The target is a leucine-rich repeat domain-containing protein from Eggerthia catenaformis, and the sequence shown may be only one domain of it.

Target sequence: MGTKAFTGESTIIGLRLADTITTVEENSFAENKNLKIFIAGKGLSELKNYSLYHSLELKEIYLNKDLRKIGAQSFVWCSSLEKVVIPGKTTDVHTAAFYNCSDMVNVYGVKGSSAEKAANYNKIPFREL
Starting binder, a 63-residue minibinder: MTRYTPWRRSPSGRLWRVRQLADGSYVFVEIVDGLHFGYIFPAAVVERERIRDVDDARAVLAR

Backbone model:
């Protein structure tokens, strides 16, 4: 997904990526007004910095097991975020990925993972899958 | 910037439309209980899999 590829879309509530999409570039889905649910495809390898930032209605994010990296501030200003599922044992989650997220967010992931470390650093509840 | 196609019924009866995104990908949109759901595919995948409508899109995602 290229930079700003999904700009101007204001009606979609839930979004699913094809399994062949490997990267969500900076600002690809940024500033969505109505998006509540984001579902990665199986082949997603990287969420780049700011990829989902300022998605004010976004509540649930479902990522894939083979995801290698979540960049800094990928979820910054996601003020409605409740649930982020990070099932990859080795996904590298930047500690700043959740900067200025909602007070209601829970991270679901693998014990001992980078996702757990990032959640704890930001004082976000972590739930084992 | 492309525009959405008109809303159409798929062979299974789903109400759907599609447009091309700025990077050349397609977003297929369906309405389920009044809610809009989108499915994004690279253009090469749409060509290779011969995705013609939202039924095709959902079938590719289910594999």
């Amino acid at each position: 997904m290229g930079t700003k590829a999904f700009t101007g879309e204001s009606t979609i509530i839930g979004l699913r990526l094809a399994d062949t999409i490997t990267t969500v570039e900076e600002n690809s889905f940024a500033e969505n007004k109505n998006l509540k649910i984001f579902i990665a495809g199986k082949g997603l390898s990287e969420l780049k910095n700011y990829s989902l930032y300022h998605s004010l209605e976004l509540k649930e994010i479902y990522l894939n097991k083979d995801l290698r990296k979540i960049g800094a501030q990928s979820f910054v200003w996601c003020s409605s975020l409740e649930k982020v599922v990070i099932p990859g044992k080795t996904t590298d989650v930047h500690t700043a990925a959740f900067y200025n997220c909602s007070d209601m967010v829970n991270v679901y992931g693998v014990k001992g993972s980078s996702a757990e470390k990032a959640a704890n650093y930001n004082k976000i509840p972590f739930r084992e899958l | 910037m492309t525009r959405y196609t008109p809303w159409r019924r798929s062979p299974s009866g789903r109400l759907w439309r599609v447009r091309q995104l700025a990077d050349g990908s397609y977003v297929f949109v369906e309405i389920v209980d009044g809610l809009h759901f989108g499915y994004i595919f690279p253009a090469a995948v749409v060509e290779r899999e011969r995705i013609r409508d939202v039924d095709d899109a959902r079938a590719v995602l289910a594999r």

All structures and binding effects described here are computed estimates, not measurements, and would need experiments to confirm them.

The first variant carried Y39W/F41L, two swaps on binder strand 4. In the starting design, Y39 made only marginal contact with target L15 and R16, while F41 packed against target A18. The variant was predicted to strongly destabilize the complex, so the starting design was kept. The model gave no reliable placement for either new side chain. Tryptophan is bulkier than tyrosine, and leucine lacks phenylalanine's ring, so either change of shape may have contributed; the two effects cannot be separated.

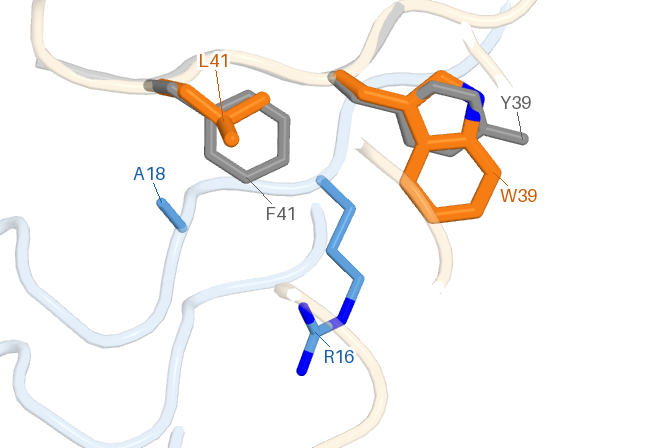
Close-up of Y39W and F41L, with the old side chains in gray, the new ones in orange and target residues R16 and A18 in blue. In every panel, a dashed line is a polar contact in that particular model; only those that persist from model to model count as bonds in the text.

The next variant combined L21F/D23A/F41S. On strand 2, L21 packed on target F6. In the loop that follows, D23 hydrogen-bonded to the backbone of target G2 and packed on G2 and A5. F41 again lay against target A18. This variant underperformed in silico by a wide margin and was dropped. None of the three replacements could be placed with confidence. Serine is small and polar where phenylalanine was large and greasy, so lost packing at position 41 is a plausible contributor, though not an isolated one.

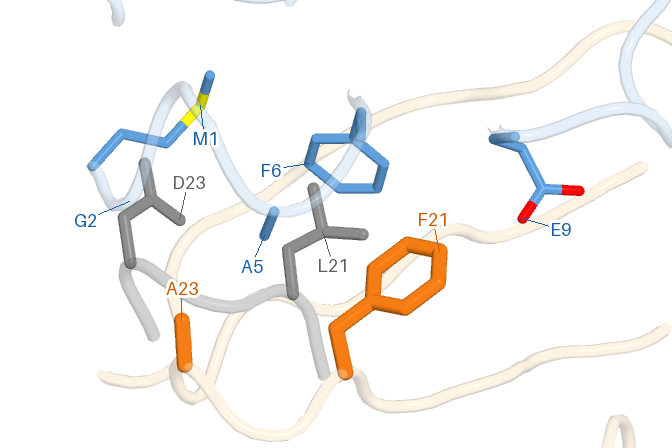
Close-up of L21F and D23A, with target residues M1, G2, A5, F6 and E9.

I40V was tested alone. I40, on strand 4, packed on target M1, F6, L15, L17, I21 and F29, and its backbone paired with target R16 and A18. The swap was predicted to stabilize the complex, and it became part of the best design so far. V40 kept the backbone pairing and all the packing except that on F29. Nearby, L35 gained contact with target I13, and F37 with target L15. Valine is slightly smaller but still greasy, which probably suits this crowded nonpolar patch.

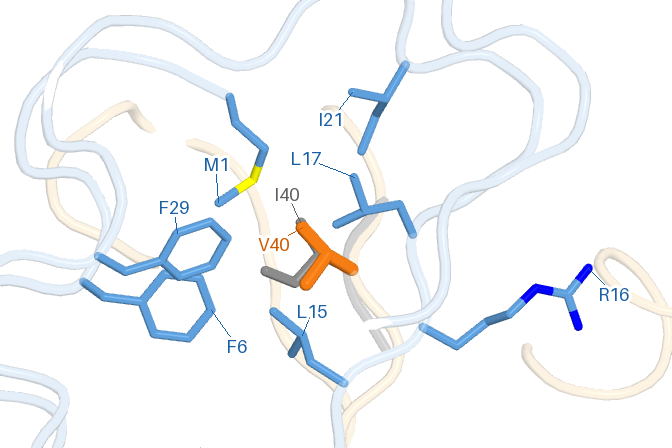
Close-up of I40V, with target residues M1, F6, L15, R16, L17, I21 and F29.

L21M/H36M/F37V followed. L21 packed on target F6. On strand 4, H36 packed on target T11 and made backbone hydrogen bonds with I13 and G14, while F37 packed on G14 and L15. The variant was predicted to destabilize the complex severely, leaving the I40V design in place. No trustworthy pose emerged for the new residues. Valine lacks phenylalanine's broad aromatic ring, which may have cost packing at position 37, but the methionine swaps could also have contributed.

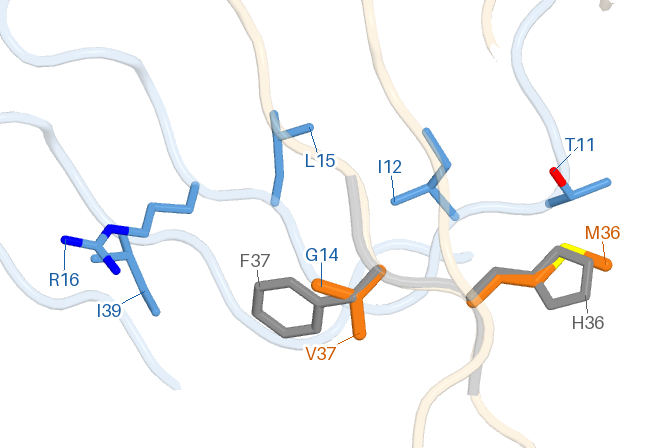
Close-up of H36M and F37V, with target residues T11, I12, G14, L15, R16 and I39.

The next variant made three swaps, Y4W/L21R/L35E. Y4, in the N-terminal loop, packed on and hydrogen-bonded to target E9; L21 packed on target F6; and L35, on strand 4, packed on target I13. Together they outperformed the best design so far in silico, and all three were carried forward. W4 kept its packing on E9 without the hydrogen bond. R21 formed a salt bridge with E9 and hydrogen bonds to N32 and the backbone of S28, while E35 settled into no lasting contact. R19 gained a salt bridge with target E31, and D23 lost its contacts with G2 and A5. The positive charge of R21 near acidic E9 is a likely source of the gain, but the variant does not isolate it.

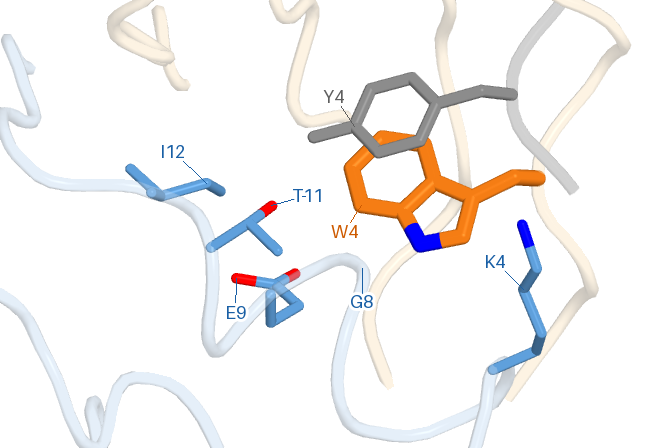
Close-up of Y4W, with target residues K4, G8, E9, T11 and I12.

F37T/V45H/R63Y changed three separate regions. F37 packed on target G14, V45 on helix 1 packed on target T20, and R63 at the C-terminus only grazed target D19 and K42. The prediction was a large loss of stability, so none of these swaps was kept. The new side chains had no dependable positions in the model. Threonine cannot replace the aromatic surface of F37, a plausible part of the problem, but the blame cannot be assigned to one swap.

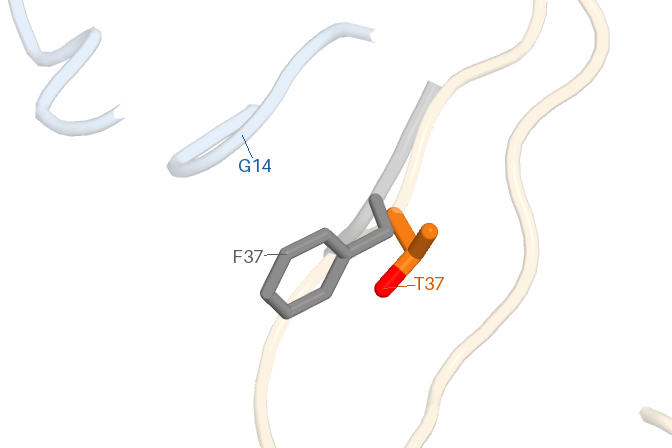
Close-up of F37T, laid onto the earlier design's pose, with target residue G14.

R19S/R21V/G38Y altered two strand 2 arginines and a strand 4 glycine. R19 packed on target E9 and formed salt bridges with E9 and E31. R21 held a salt bridge with E9 and hydrogen bonds to N32 and the backbone of S28. G38 paired through its backbone with target G14 and R16. The variant fell far behind the best design so far in silico and was set aside. Its interface could not be modelled reliably. Tyrosine puts a large side chain where glycine has none, so crowding beside the paired strands is one possible cause, alongside the loss of two positive charges.

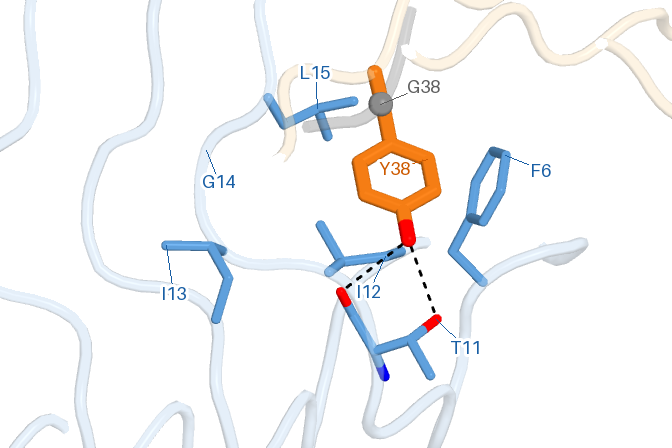
Close-up of G38Y, with target residues F6, T11, I12, I13, G14 and L15.

V29E/V45E introduced two acidic residues. V29, on strand 3, packed on target I12, and V45, on helix 1, packed on target T20. This pair was predicted to stabilize the complex, and both swaps joined the best design so far. E29 kept its contact with I12 and added a hydrogen bond to T11; E45 kept its contact with T20 and added a hydrogen bond to it. P42 also gained packing on T20, while M1 lost its contact with E31. Polar side chains facing threonine hydroxyls probably helped, but the two swaps were not separated.

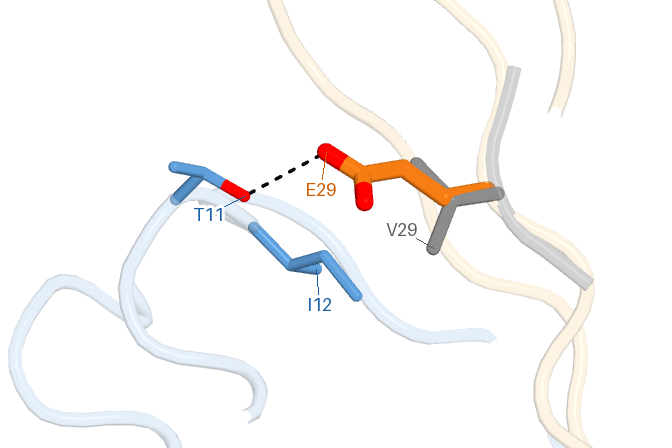
Close-up of V29E, with target residues T11 and I12.

R19S/R21W/F37W came next. By now R19 formed a salt bridge with target E31, R21 hydrogen-bonded to the backbone of S28 and packed on F29, and F37 packed on I13 and G14. The variant was predicted to leave stability essentially unchanged, and it was not adopted. S19 found no lasting partner, but W21 packed on target M1, A5, F6 and F29, and W37 packed on G14, I37 and I39. D23 regained a hydrogen bond to the backbone of G2, while P42 lost contact with T20 and L61 lost its backbone hydrogen bond to R16. New aromatic packing may have offset the lost polar contacts.

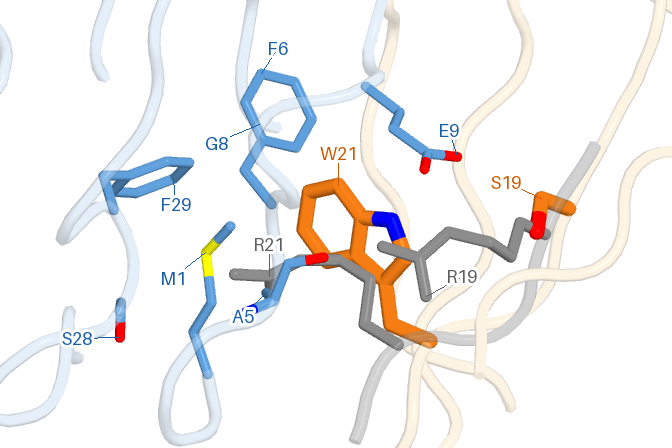
Close-up of R21W and R19S, with target residues M1, A5, F6, G8, E9, S28 and F29.

E29I/L61D paired a strand 3 swap with one on helix 2. E29 hydrogen-bonded to target T11 and packed on I12; L61 packed on R16 and A18 and made a backbone hydrogen bond to R16. A large destabilization was predicted, and the best design so far stood. I29 kept only its packing on I12. D61 gained a salt bridge with R16 but lost the backbone hydrogen bond and the contact with A18. The new charge pair apparently did not make up for the losses across the two positions.

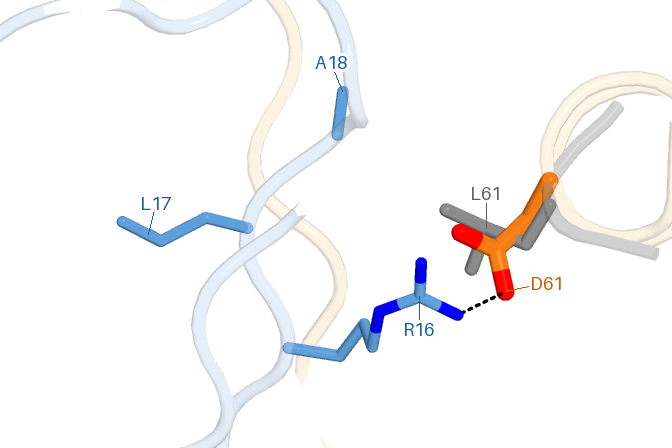
Close-up of L61D, with target residues R16, L17 and A18.

R17L/R19E/E29Q changed two residues on strand 2 and one on strand 3. R17 barely reached target T11, R19 held its salt bridge with E31, and E29 bonded to T11 and packed on I12. In silico, the variant underperformed heavily and was rejected. L17 and E19 made no stable contact, and Q29 kept I12 but lost the bond to T11, although glutamine is also polar. R21 moved its hydrogen bond from the backbone of S28 to that of A5. Reversing the charge at position 19 near acidic E31 would be expected to cause repulsion, a likely but unisolated contribution.

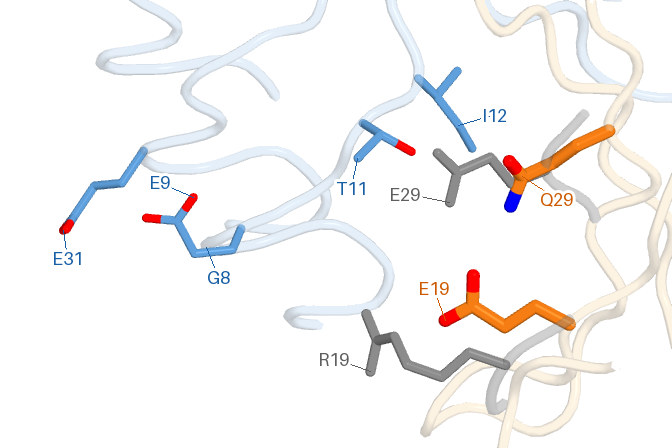
Close-up of E29Q and R19E, with target residues G8, E9, T11, I12 and E31.

E45D was a single swap on helix 1, where E45 packed on and hydrogen-bonded to target T20. Predicted stability was about the same, so E45 was retained. D45 kept both contacts, although P42 lost its packing on T20 and L61 its packing on A18. Aspartate is shorter but carries the same charge, which probably explains why little changed.

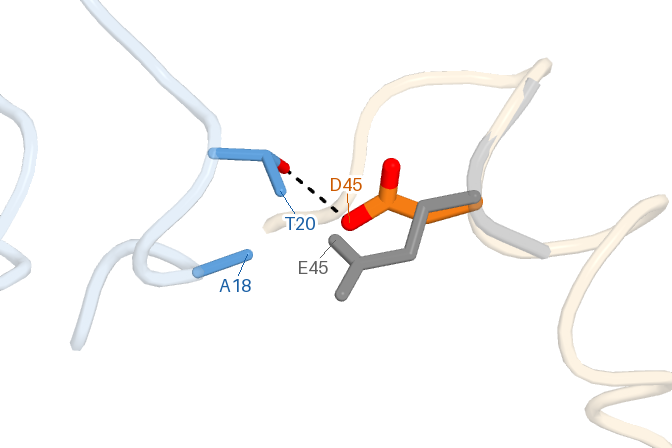
Close-up of E45D, with target residues A18 and T20.

R19Y/Y39D swapped residues on strands 2 and 4. R19 formed the salt bridge with target E31, and Y39 made slight contact with L15 and R16. The variant was predicted to destabilize the complex, a clear but not extreme loss, and was not carried forward. Y19 only brushed F6, E9 and I12, while D39 gained a salt bridge with R16. H36 lost its backbone hydrogen bond with G14, and L61 lost its own to R16. Tyrosine cannot replace arginine's charge pairing with E31, which may have contributed.

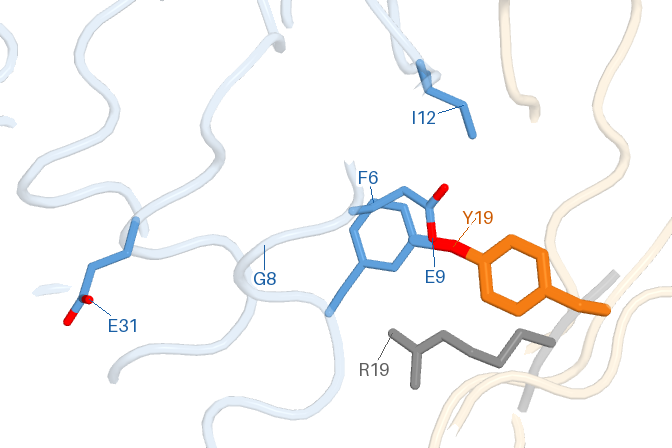
Close-up of R19Y, with target residues F6, G8, E9, I12 and E31.

S25T/H36R joined a strand 3 residue without lasting target contact to H36, which packed on target T11 and paired through its backbone with I13 and G14. This variant also underperformed in silico by a plain margin, so both original residues stayed. R36 preserved those contacts and added a hydrogen bond to T11; T25 remained without a partner. L61 lost its backbone hydrogen bond to R16, but the contacts do not clearly explain the result.

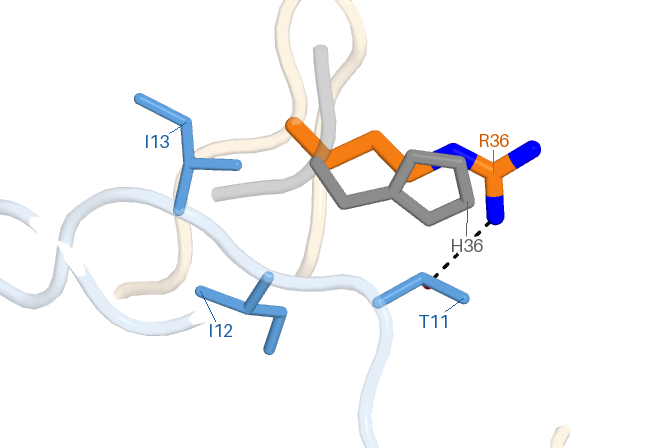
Close-up of H36R, with target residues T11, I12 and I13.

R21V isolated one strand 2 position. R21 hydrogen-bonded to the backbone of target S28 and packed on F29. The swap was predicted to be nearly neutral, and arginine was kept. V21 packed on A5 instead, while D23 regained contacts with M1 and G2, including a hydrogen bond to the backbone of G2. P42 lost its packing on T20. These gains and losses plausibly balanced, suggesting that a greasy residue can also serve here.

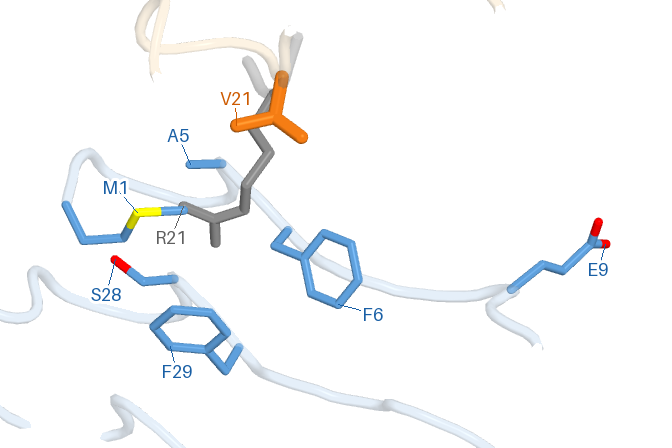
Close-up of R21V, with target residues M1, A5, F6, E9, S28 and F29.

E29M/F37N/L61I altered three contact positions. E29 bonded to target T11 and packed on I12, F37 packed on I13 and G14, and L61 packed on R16 and A18 with a backbone hydrogen bond to R16. The predicted loss was large, and the best design so far did not change. M29 kept only I12, N37 just grazed I12 and G14, and I61 retained its packing but not the backbone bond. Small, polar asparagine is a poor substitute for an aromatic ring, a likely part of the loss.

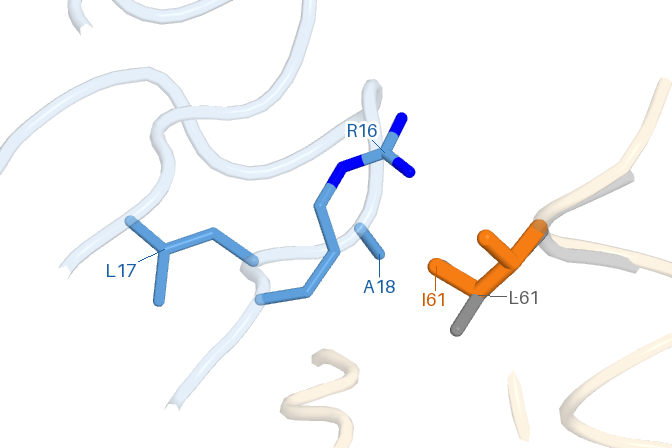
Close-up of L61I, with target residues R16, L17 and A18.

R3E/L61E/R63H reached both ends of the binder. R3, in the N-terminal loop, made slight contact with target T3; L61 packed on R16 and A18 and made its backbone hydrogen bond to R16; and R63 lightly touched D19 and K42. The variant was predicted to be much less stable and was discarded. The model did not settle on a credible interface. Replacing greasy L61 with a charged residue may have disrupted packing, but R3E also reversed a charge.

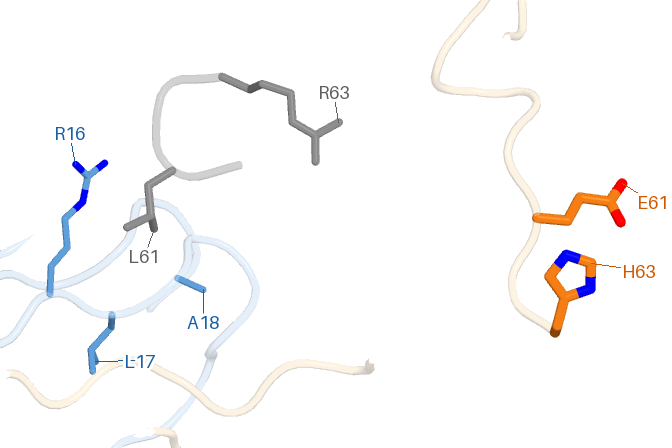
Close-up of L61E and R63H, laid onto the earlier design's pose, with target residues R16, L17 and A18.

R3I/R63H returned to the same two ends while leaving L61 intact. R3 touched target T3 only lightly, as R63 did D19 and K42. Predicted stability was about level with the best design so far, which was kept. I3 had no lasting contact, and H63 just reached K42. R21 lost its hydrogen bond to the backbone of S28, and H36 its backbone bond with G14. Since both arginines had contributed little direct contact, their tolerance is unsurprising.

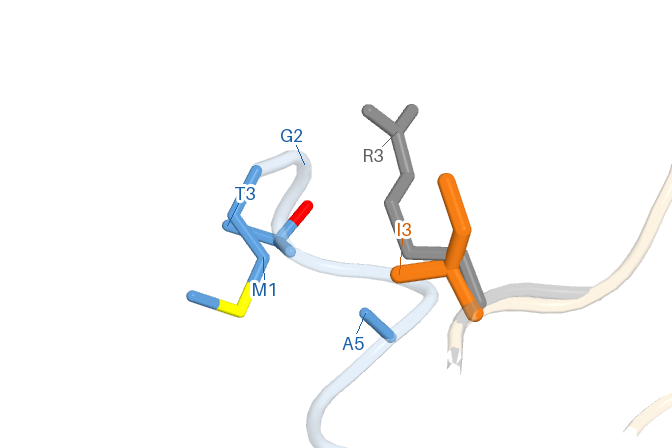
Close-up of R3I, with target residues M1, G2, T3 and A5.

E29P/E35I/F37S changed strands 3 and 4. E29 bonded to target T11 and packed on I12, E35 packed on I13, and F37 packed on I13 and G14. The variant was predicted to destabilize the complex strongly, and none of its swaps was accepted. No reliable arrangement was found for the new side chains. Proline generally fits poorly within strands, and serine lacks an aromatic ring, so both are plausible contributors.

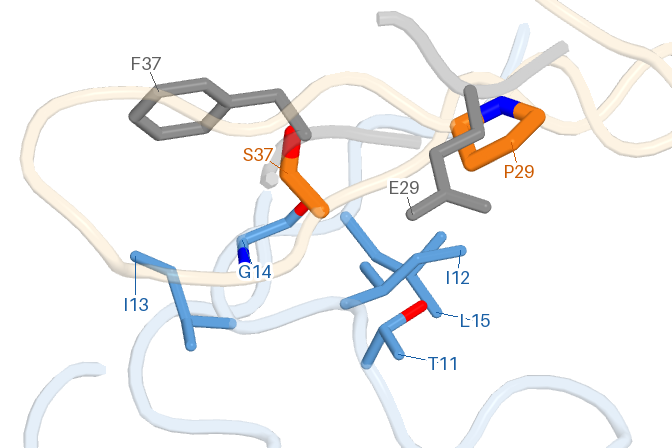
Close-up of F37S and E29P, laid onto the earlier design's pose, with target residues T11, I12, I13, G14 and L15.

The overall best was therefore the V29E/V45E variant, which also carried I40V and Y4W/L21R/L35E. It was predicted to be far more stable in complex than the starting design.

Final binder: MTRWTPWRRSPSGRLWRVRQRADGSYVFEEIVDGEHFGYVFPAAEVERERIRDVDDARAVLAR

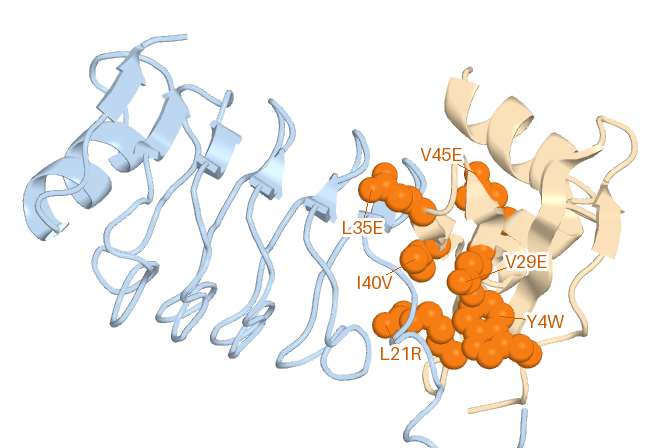
The whole final complex, with the target in pale blue, the binder in pale orange and the side chains that differ from the start as orange spheres.

For this target, the predictions favor a binder whose strand 4 pairs with target residues I13 to A18. Position 40 has the clearest lesson: valine outperformed isoleucine when tested alone. Position 37 appears to want a large aromatic. Tryptophan appeared in a neutral variant, whereas valine, threonine, asparagine and serine all appeared in heavily destabilized ones, always with other swaps. Glycine at 38 and phenylalanine at 41 also look worth keeping, with the same caution.

Around the target's threonines, the predictions favor acidic side chains: glutamate at 29 near T11, and glutamate or aspartate at 45 near T20. Isoleucine, glutamine, methionine and proline at 29 all occurred in strongly losing combinations. Leucine at 61 seems the safest choice against R16 and A18, since aspartate, glutamate and isoleucine fared badly there, though never alone.

Near target E31, position 19 favors arginine. Serine was tolerated in one combination, but a negative charge is best avoided. Position 21 is more flexible: arginine and valine were nearly equivalent, and tryptophan was tolerated alongside other swaps. Positions 3 and 63 accepted isoleucine and histidine together, so they appear to carry little of the predicted interface. Tryptophan at 4 and glutamate at 35 belonged to a stabilizing set, but their separate value remains unknown.